Shaping an antibody Fv against a Planctomycetaceae nucleoid-associated protein

The site on this nucleoid-associated protein from Planctomycetaceae spans helices, strands and a connecting loop, and mixes acidic, basic and neutral polar groups with a few hydrophobic side chains. An antibody must cover those hydrophobic groups while compensating the polar ones for the water it displaces.

Target: MFGQMAGLAANLWSMRSQMGEMAAKFQRLQTDLANLRFSATSGPVQVEVNGLLHMTNCEVQPGYREVDIARCTIEATNEAMKQAQAAAAKETQSALGDLSMLQGLLGGKLPSP

Starting Fv: VH: EVQLLESGPGLVKPSQTLSLTCTVSGGSVDDYRFRWSWIRQHPGKGLEWIGYISFSGITKYNPSLKSRVAMSVDTSKNQFSLTLSSVTAADTAVYYCARILQRIQGMDIWGQGTLVTVSS VL: DIQMTQSPSSLSASVGDRVTIACRASQSIYNSLNWYQQKPGKAPKLLIYAASKLHSGVPSRFSGSGSGTDFTLTISSVRPEDFATYFCQQSGGFTITFGQGTKVDIK

Structure prediction before any mutation:
């Protein structure tokens, strides 16, 4: 029956389209996170990280002992990463946490308990 | 609908401190998506970046002005501010505040600008 | 610090002309280059970010290209509202710097 085959083909095409849209959203999320910057300072050390938790800058004022610089770097980096993790969670929830995408894939059949 | 508006004295005497405030409406200065910047433009000249302040209060300044510049954020008033100490006639310019959208690393919203004249 | 050099400093064009403005960075900034338009008495407006991406609401006759150190802003067919001063701006280094500007005048 061509009706059943046409329905199956339309469903597969819709799934392929939705997967393509989801991949594009994920790529935009990665790009957006990479551009976000989060900074923190501890003593002579200022650190900057991005939303993917990559360090993008580290500046150190001269005149401090090496052990003090090492400690301040850890403190500044951990604080900057804390900011970045919180923001990344919000960006991810905003971009990918939309229940309408899940409901679309399930055809709206899963009622909330 | 996010708008930035500069305010402060238009005339400042040499050796005094220039103080400017940018009031943000329709958005929050405490938003991680943005940084807040000051830029100036001397008469008939190009744009000179002064500095920015992050949502968390971390500053970065133009090295040529760093010794005289301070910036701050007041979240209760939804404002960010600039001070420039020991001004001279060379500091006469139109001063703009601007929002940096971190997602694109670009200044997507600017205030209308305020002229500050340094004169006796 | 990264210095930005624009060329030309000024140019004259007729409506319908193709206009090209160059911007060179003193060291590589990858694609961290923005373009702004400023009309007399007005604040700058963002046109292009990430070297080539149009900001929301910017007409498609504006385009940007380049990476590394050499960048170009192109207006494919100049309109009366495009006569303004254009600035490039880098954000690839530790600080922000602008080019000195290019004034586009009506011929």

All structures and effects described here are computed, and none has been confirmed by experiment. Numbering runs sequentially along each chain. Each mutant is compared with the working design, the best so far.

1. The first mutant is heavy-chain R33→Y/I58→P with light-chain F94→I. R33 has no stable contact, I58 lies against target S39, A40 and Q46, and F94 against target N57. Predicted binding is about the same, and the starting design stays. Y33 hydrogen-bonds to target E91, while P58 loses Q46 and I94 only grazes N57 and E59, so gains and losses may cancel.

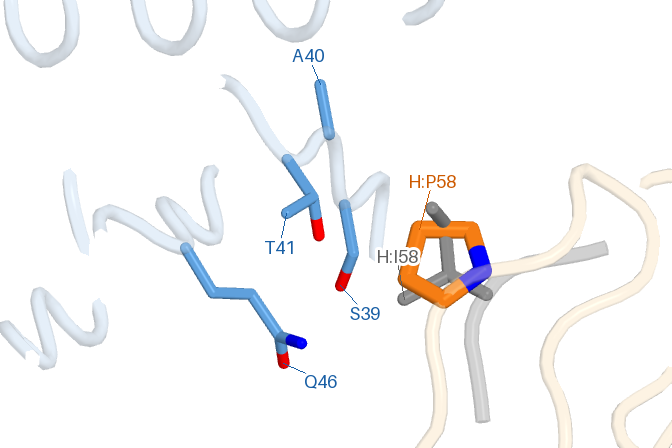
Heavy-chain I58→P beside target S39, A40, T41 and Q46, with the old side chain gray, the new one orange and target residues blue. In every panel, a dashed line is a polar contact in that particular model; the discussion ignores those that don't recur across predictions.

2. Heavy-chain Y32→E/F55→V/I58→V replaces three large side chains. Y32, in CDR-H1, rests on target F38, A87, K90 and E91 and hydrogen-bonds to E91; F55 also meets F38, and I58 covers the S39 strand. With these substitutions, predicted recognition deteriorates sharply. No reliable complex emerges, plausibly because F38 loses its aromatic partners and a carboxylate arrives near E91.

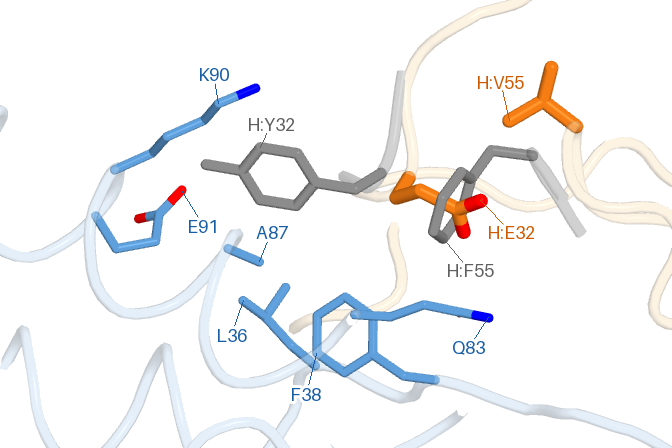
Heavy-chain Y32→E/F55→V overlaid on the working design's pose, near target F38, A87, K90 and E91.

3. Heavy-chain I58→L/K60→R alters the CDR-H2 residues that cover target S39, A40 and Q46 and form a salt bridge with target E59. The mutant behaves in the model as a severely compromised binder. Its position on the target is uncertain. Both substitutions preserve chemical character, so side-chain shape may matter here.

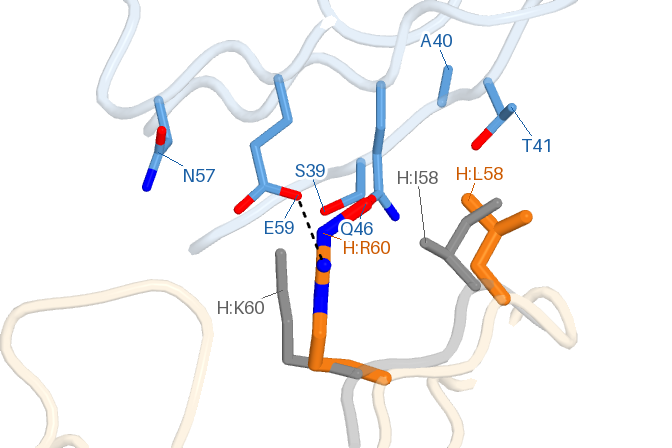
Heavy-chain I58→L/K60→R near target S39, Q46 and E59.

4. Heavy-chain Y32→N/T59→N is combined with light-chain F94→L. Y32 spans target F38 and the E91 helix, T59 brushes target Q46, and F94 meets target N57. The combination is predicted to disfavor complex formation strongly. No dependable arrangement is found; asparagine may be too short to replace tyrosine, though the other substitutions could contribute.

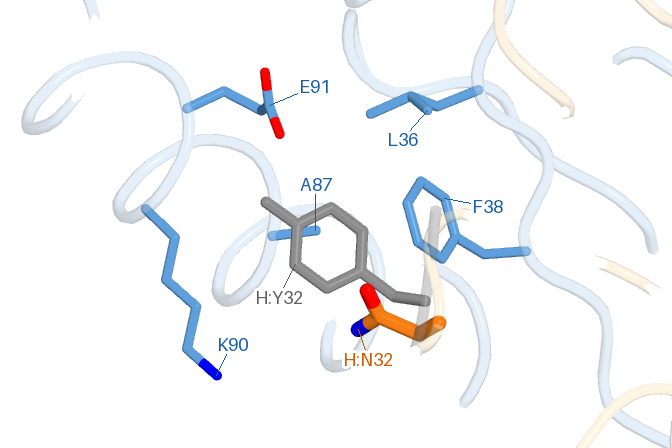
Heavy-chain Y32→N superimposed on the working design's pose, near target F38, A87, K90 and E91.

5. Heavy-chain S56→G removes a CDR-H2 side chain that only skims target S39 and Q83. Per the model, it probably boosts affinity, and the mutant becomes the working design. G56 makes no stable contact, and heavy-chain F55 loses its packing on target F38. The contacts do not explain the gain, but glycine may permit a more comfortable loop conformation.

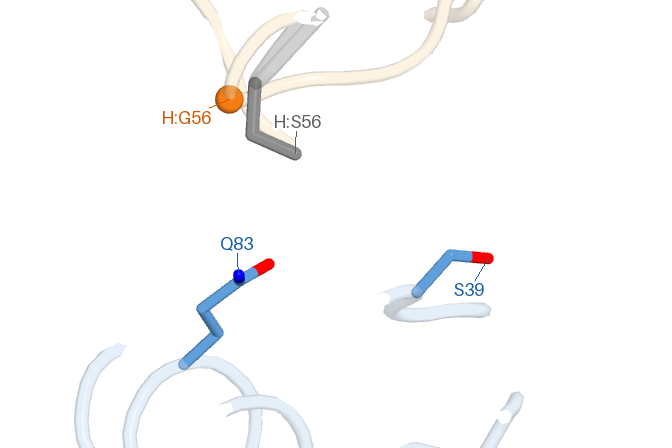
Heavy-chain S56→G beside target S39 and Q83.

6. Next comes heavy-chain Y52→W/R103→L with light-chain F94→H. Y52 grazes target E48 and F94 lies on target N57. R103, in CDR-H3, rests against target D32 and hydrogen-bonds through its backbone to target N35. The computed outcome is a greatly destabilized complex. The binding geometry is unresolved; removing a positive charge beside D32 is one possible cause, and crowding by tryptophan another.

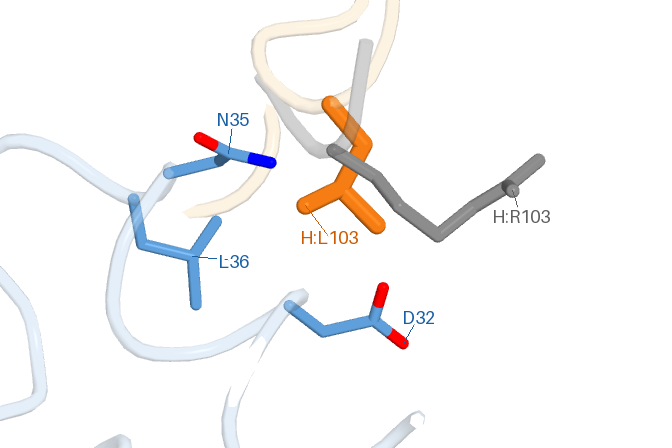
Heavy-chain R103→L near target D32, N35 and L36.

7. Consider heavy-chain Y52→A with light-chain F94→I, which shrinks the rings near target E48 and N57, respectively. The pair is predicted to hurt binding badly, and no trustworthy complex results. Because I94 was accommodated in mutant 1, suspicion falls on the space left by Y52, although the backgrounds differ and neither substitution is tested alone.

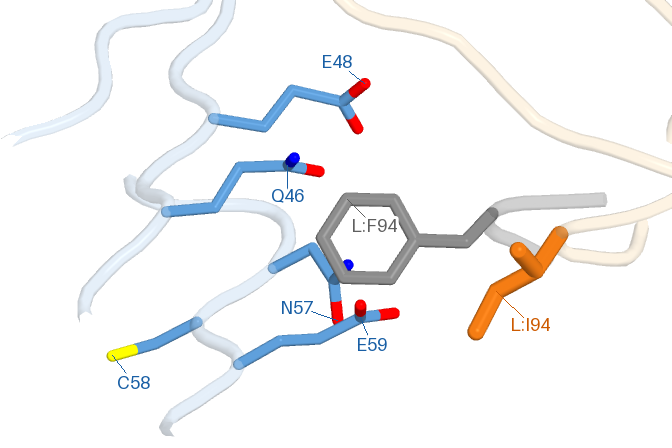
Light-chain F94→I near target Q46, E48, N57 and E59.

8. In heavy-chain R33→D/R35→Q/F55→Y, the original R35 lies along target R37 and forms a salt bridge with target E48, while R33 and F55 just reach target E91 and Q83, respectively. Should these substitutions be made, recognition is expected to fall steeply. The model cannot place the Fv with confidence. Glutamine cannot keep the ion pair, and aspartate may repel E91.

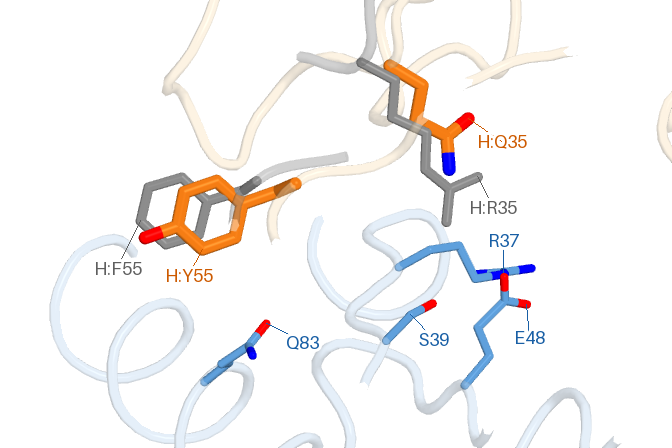
Heavy-chain F55→Y/R35→Q near target R37, S39, E48 and Q83.

9. Heavy-chain Y32→Q/I58→A changes the tyrosine now contacting target L36, F38, A87 and E91, and the isoleucine over target S39, A40 and Q46. This mutant is modelled as a far poorer binder. No convincing complex forms, perhaps because both substitutions give up nonpolar surface.

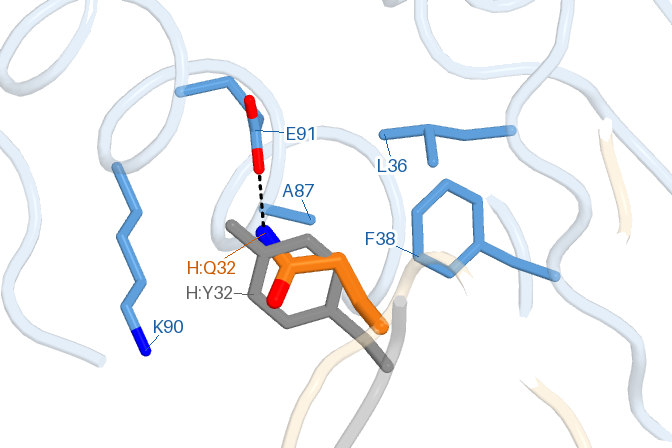
Heavy-chain Y32→Q near target L36, F38, A87 and E91.

10. Heavy-chain R33→L/S54→D is joined by light-chain Y30→D. R33 grazes target E91, and the other two have no persistent contact. The set is predicted to favor complex formation and is carried forward. L33 lightly touches target L36 and E91, D54 brushes target S39, and D30 makes no stable contact. Elsewhere on the heavy chain, F55 regains target F38 and R103 forms salt bridges with target D32 and E91. The benefit may be indirect, with removal of R33 leaving E91 to R103, but no single substitution can be credited.

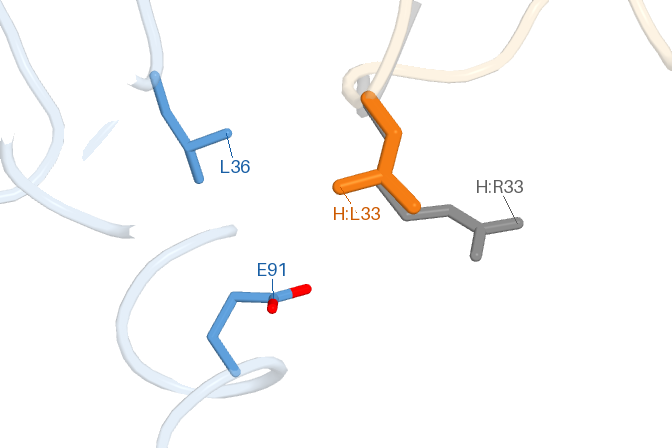
Heavy-chain R33→L beside target L36 and E91.

11. Heavy-chain Y32→Q/I58→V/T59→P replaces the tyrosine spanning target L36, F38, A87, K90 and E91, the isoleucine on target S39 and Q46, and the threonine near Q46. According to the model, affinity probably drops a great deal. Q32 keeps the E91 hydrogen bond but packs only on A87, V58 retains only S39, and the P59 backbone hydrogen-bonds to Q46. Heavy-chain R103 also loses its salt bridge with target D32. Hydrogen bonding apparently cannot make up for these losses.

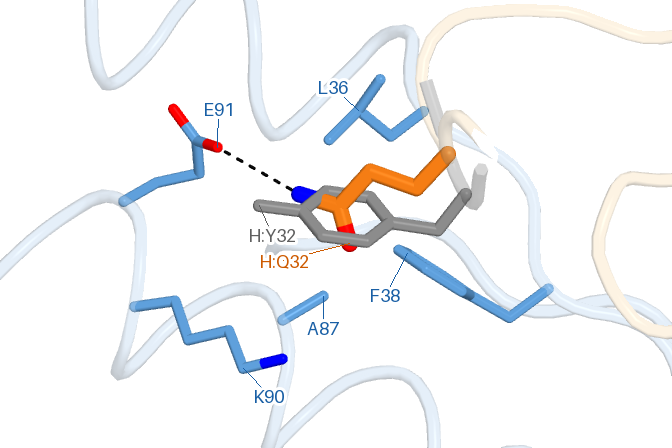
Heavy-chain Y32→Q with target L36, F38, A87, K90 and E91.

12. Heavy-chain R35→A/K60→N neutralizes the residues paired with target E48 and E59. The predicted result is a much less stable complex. A35 has no lasting contact, N60 hydrogen-bonds to target Q46, and heavy-chain I58 loses Q46. Light-chain F94 gains packing on target Q46, E48 and C58, but this seems a poor exchange for the salt bridges.

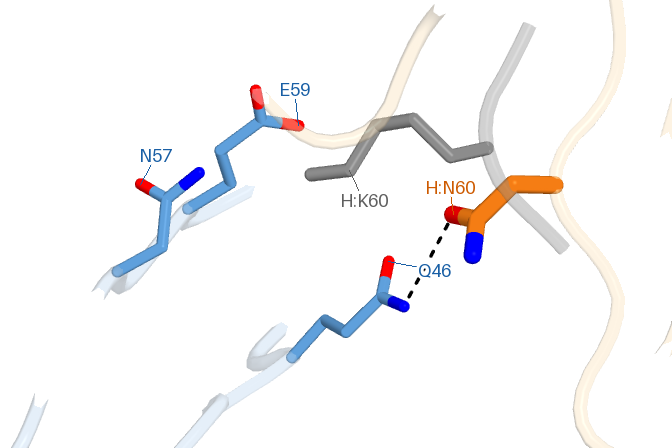
Heavy-chain K60→N near target Q46, N57 and E59.

13. Now take heavy-chain F55→K with light-chain F94→Q, replacing the rings on target F38 and N57, respectively. The pair is predicted to help binding, and the mutant becomes the working design. K55 has no stable contact, but Q94, in CDR-L3, stays against N57 and hydrogen-bonds to it and to the target T56 backbone. Heavy-chain I58 gains target T41, and the heavy-chain T59 backbone bonds to target Q46. An amide plausibly suits this polar strand better than a phenyl ring, though its effect is not isolated.

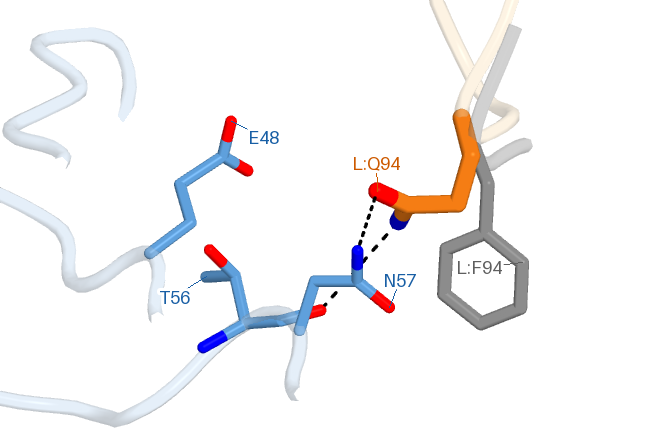
Light-chain F94→Q beside target E48, T56 and N57.

14. Heavy-chain Y52→A/T59→Q/R103→Y alters the light contact with target E48, the backbone bond to target Q46, and the arginine bridging target D32 and E91. With these changes, recognition is expected to deteriorate. A52 loses contact and Q59 only grazes Q46. Y103 packs on D32, L36 and E91, hydrogen-bonds to E91 and keeps the backbone bond to target N35, but cannot form ion pairs, a likely cost. Heavy-chain K60 switches from target E59 to E48, and heavy-chain Q105 loses packing on N35. The complex persists with A52, so that substitution does not always abolish it.

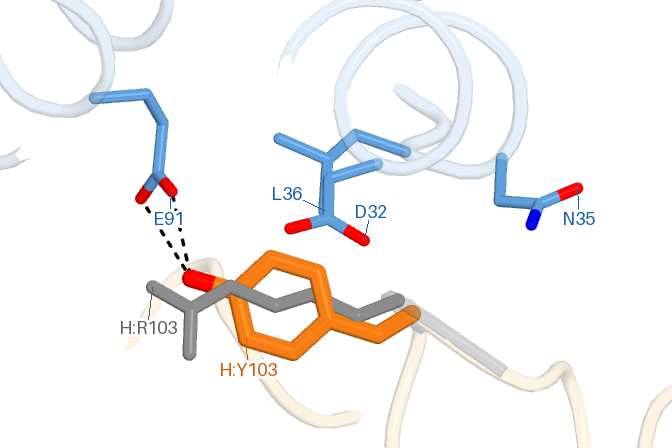
Heavy-chain R103→Y with target D32, N35, L36 and E91.

15. Heavy-chain I58→M/R103→G/I104→V replaces the isoleucine over target S39, T41 and Q46, the arginine paired with target D32 and E91, and an isoleucine that skims target N35. The mutant is computed to be a greatly weakened binder, with no well-defined complex. Glycine removes the charge and may loosen CDR-H3, while methionine may fit the strands less snugly.

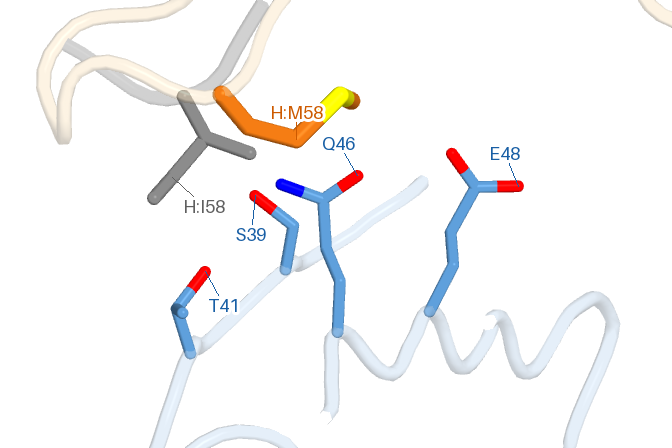
Heavy-chain I58→M near target S39, T41, Q46 and E48.

The best design is mutant 13, which carries heavy-chain R33→L/S54→D/F55→K/S56→G and light-chain Y30→D/F94→Q. Its predicted binding is far better than that of the starting Fv, and its interface is modelled with confidence.

Final Fv: VH: EVQLLESGPGLVKPSQTLSLTCTVSGGSVDDYLFRWSWIRQHPGKGLEWIGYIDKGGITKYNPSLKSRVAMSVDTSKNQFSLTLSSVTAADTAVYYCARILQRIQGMDIWGQGTLVTVSS VL: DIQMTQSPSSLSASVGDRVTIACRASQSIDNSLNWYQQKPGKAPKLLIYAASKLHSGVPSRFSGSGSGTDFTLTISSVRPEDFATYFCQQSGGQTITFGQGTKVDIK

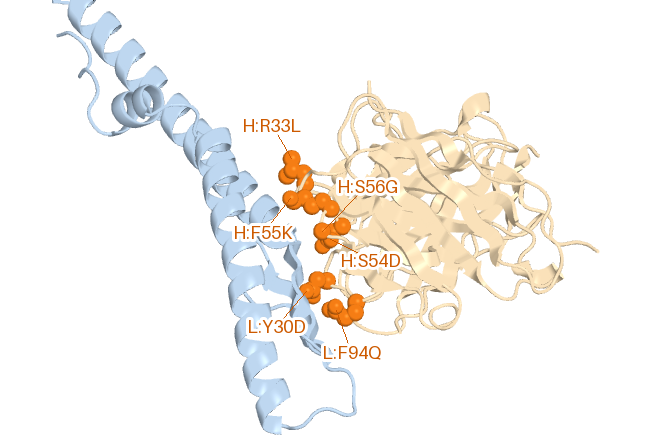
The whole final complex, with the target pale blue, the Fv pale orange and side chains that differ from the start as orange spheres.

The predictions favor positive charges facing this target's carboxylates: heavy-chain R35 at E48, K60 at E59, and R103 at D32 and E91. They favor tyrosine at heavy-chain 32, covering target F38 and A87 while bonding to E91, and isoleucine at heavy-chain 58, over target S39, T41 and Q46, although proline was tolerated in one combination. The polar rim appears to suit glutamine, with light-chain Q94 at target T56 and N57, and the unvaried heavy-chain Q102 and Q105 bonding to the backbone of target R37 and N35. Glycine is preferred to serine at heavy-chain 56, the only substitution tested alone.

The other preferences are inferred from combined changes. On that evidence, the predictions argue against neutralizing heavy-chain R35, K60 or R103, trading the Y32 ring for a smaller polar side chain, replacing heavy-chain Y52, or assuming that a similar side chain can stand in for I58 or K60.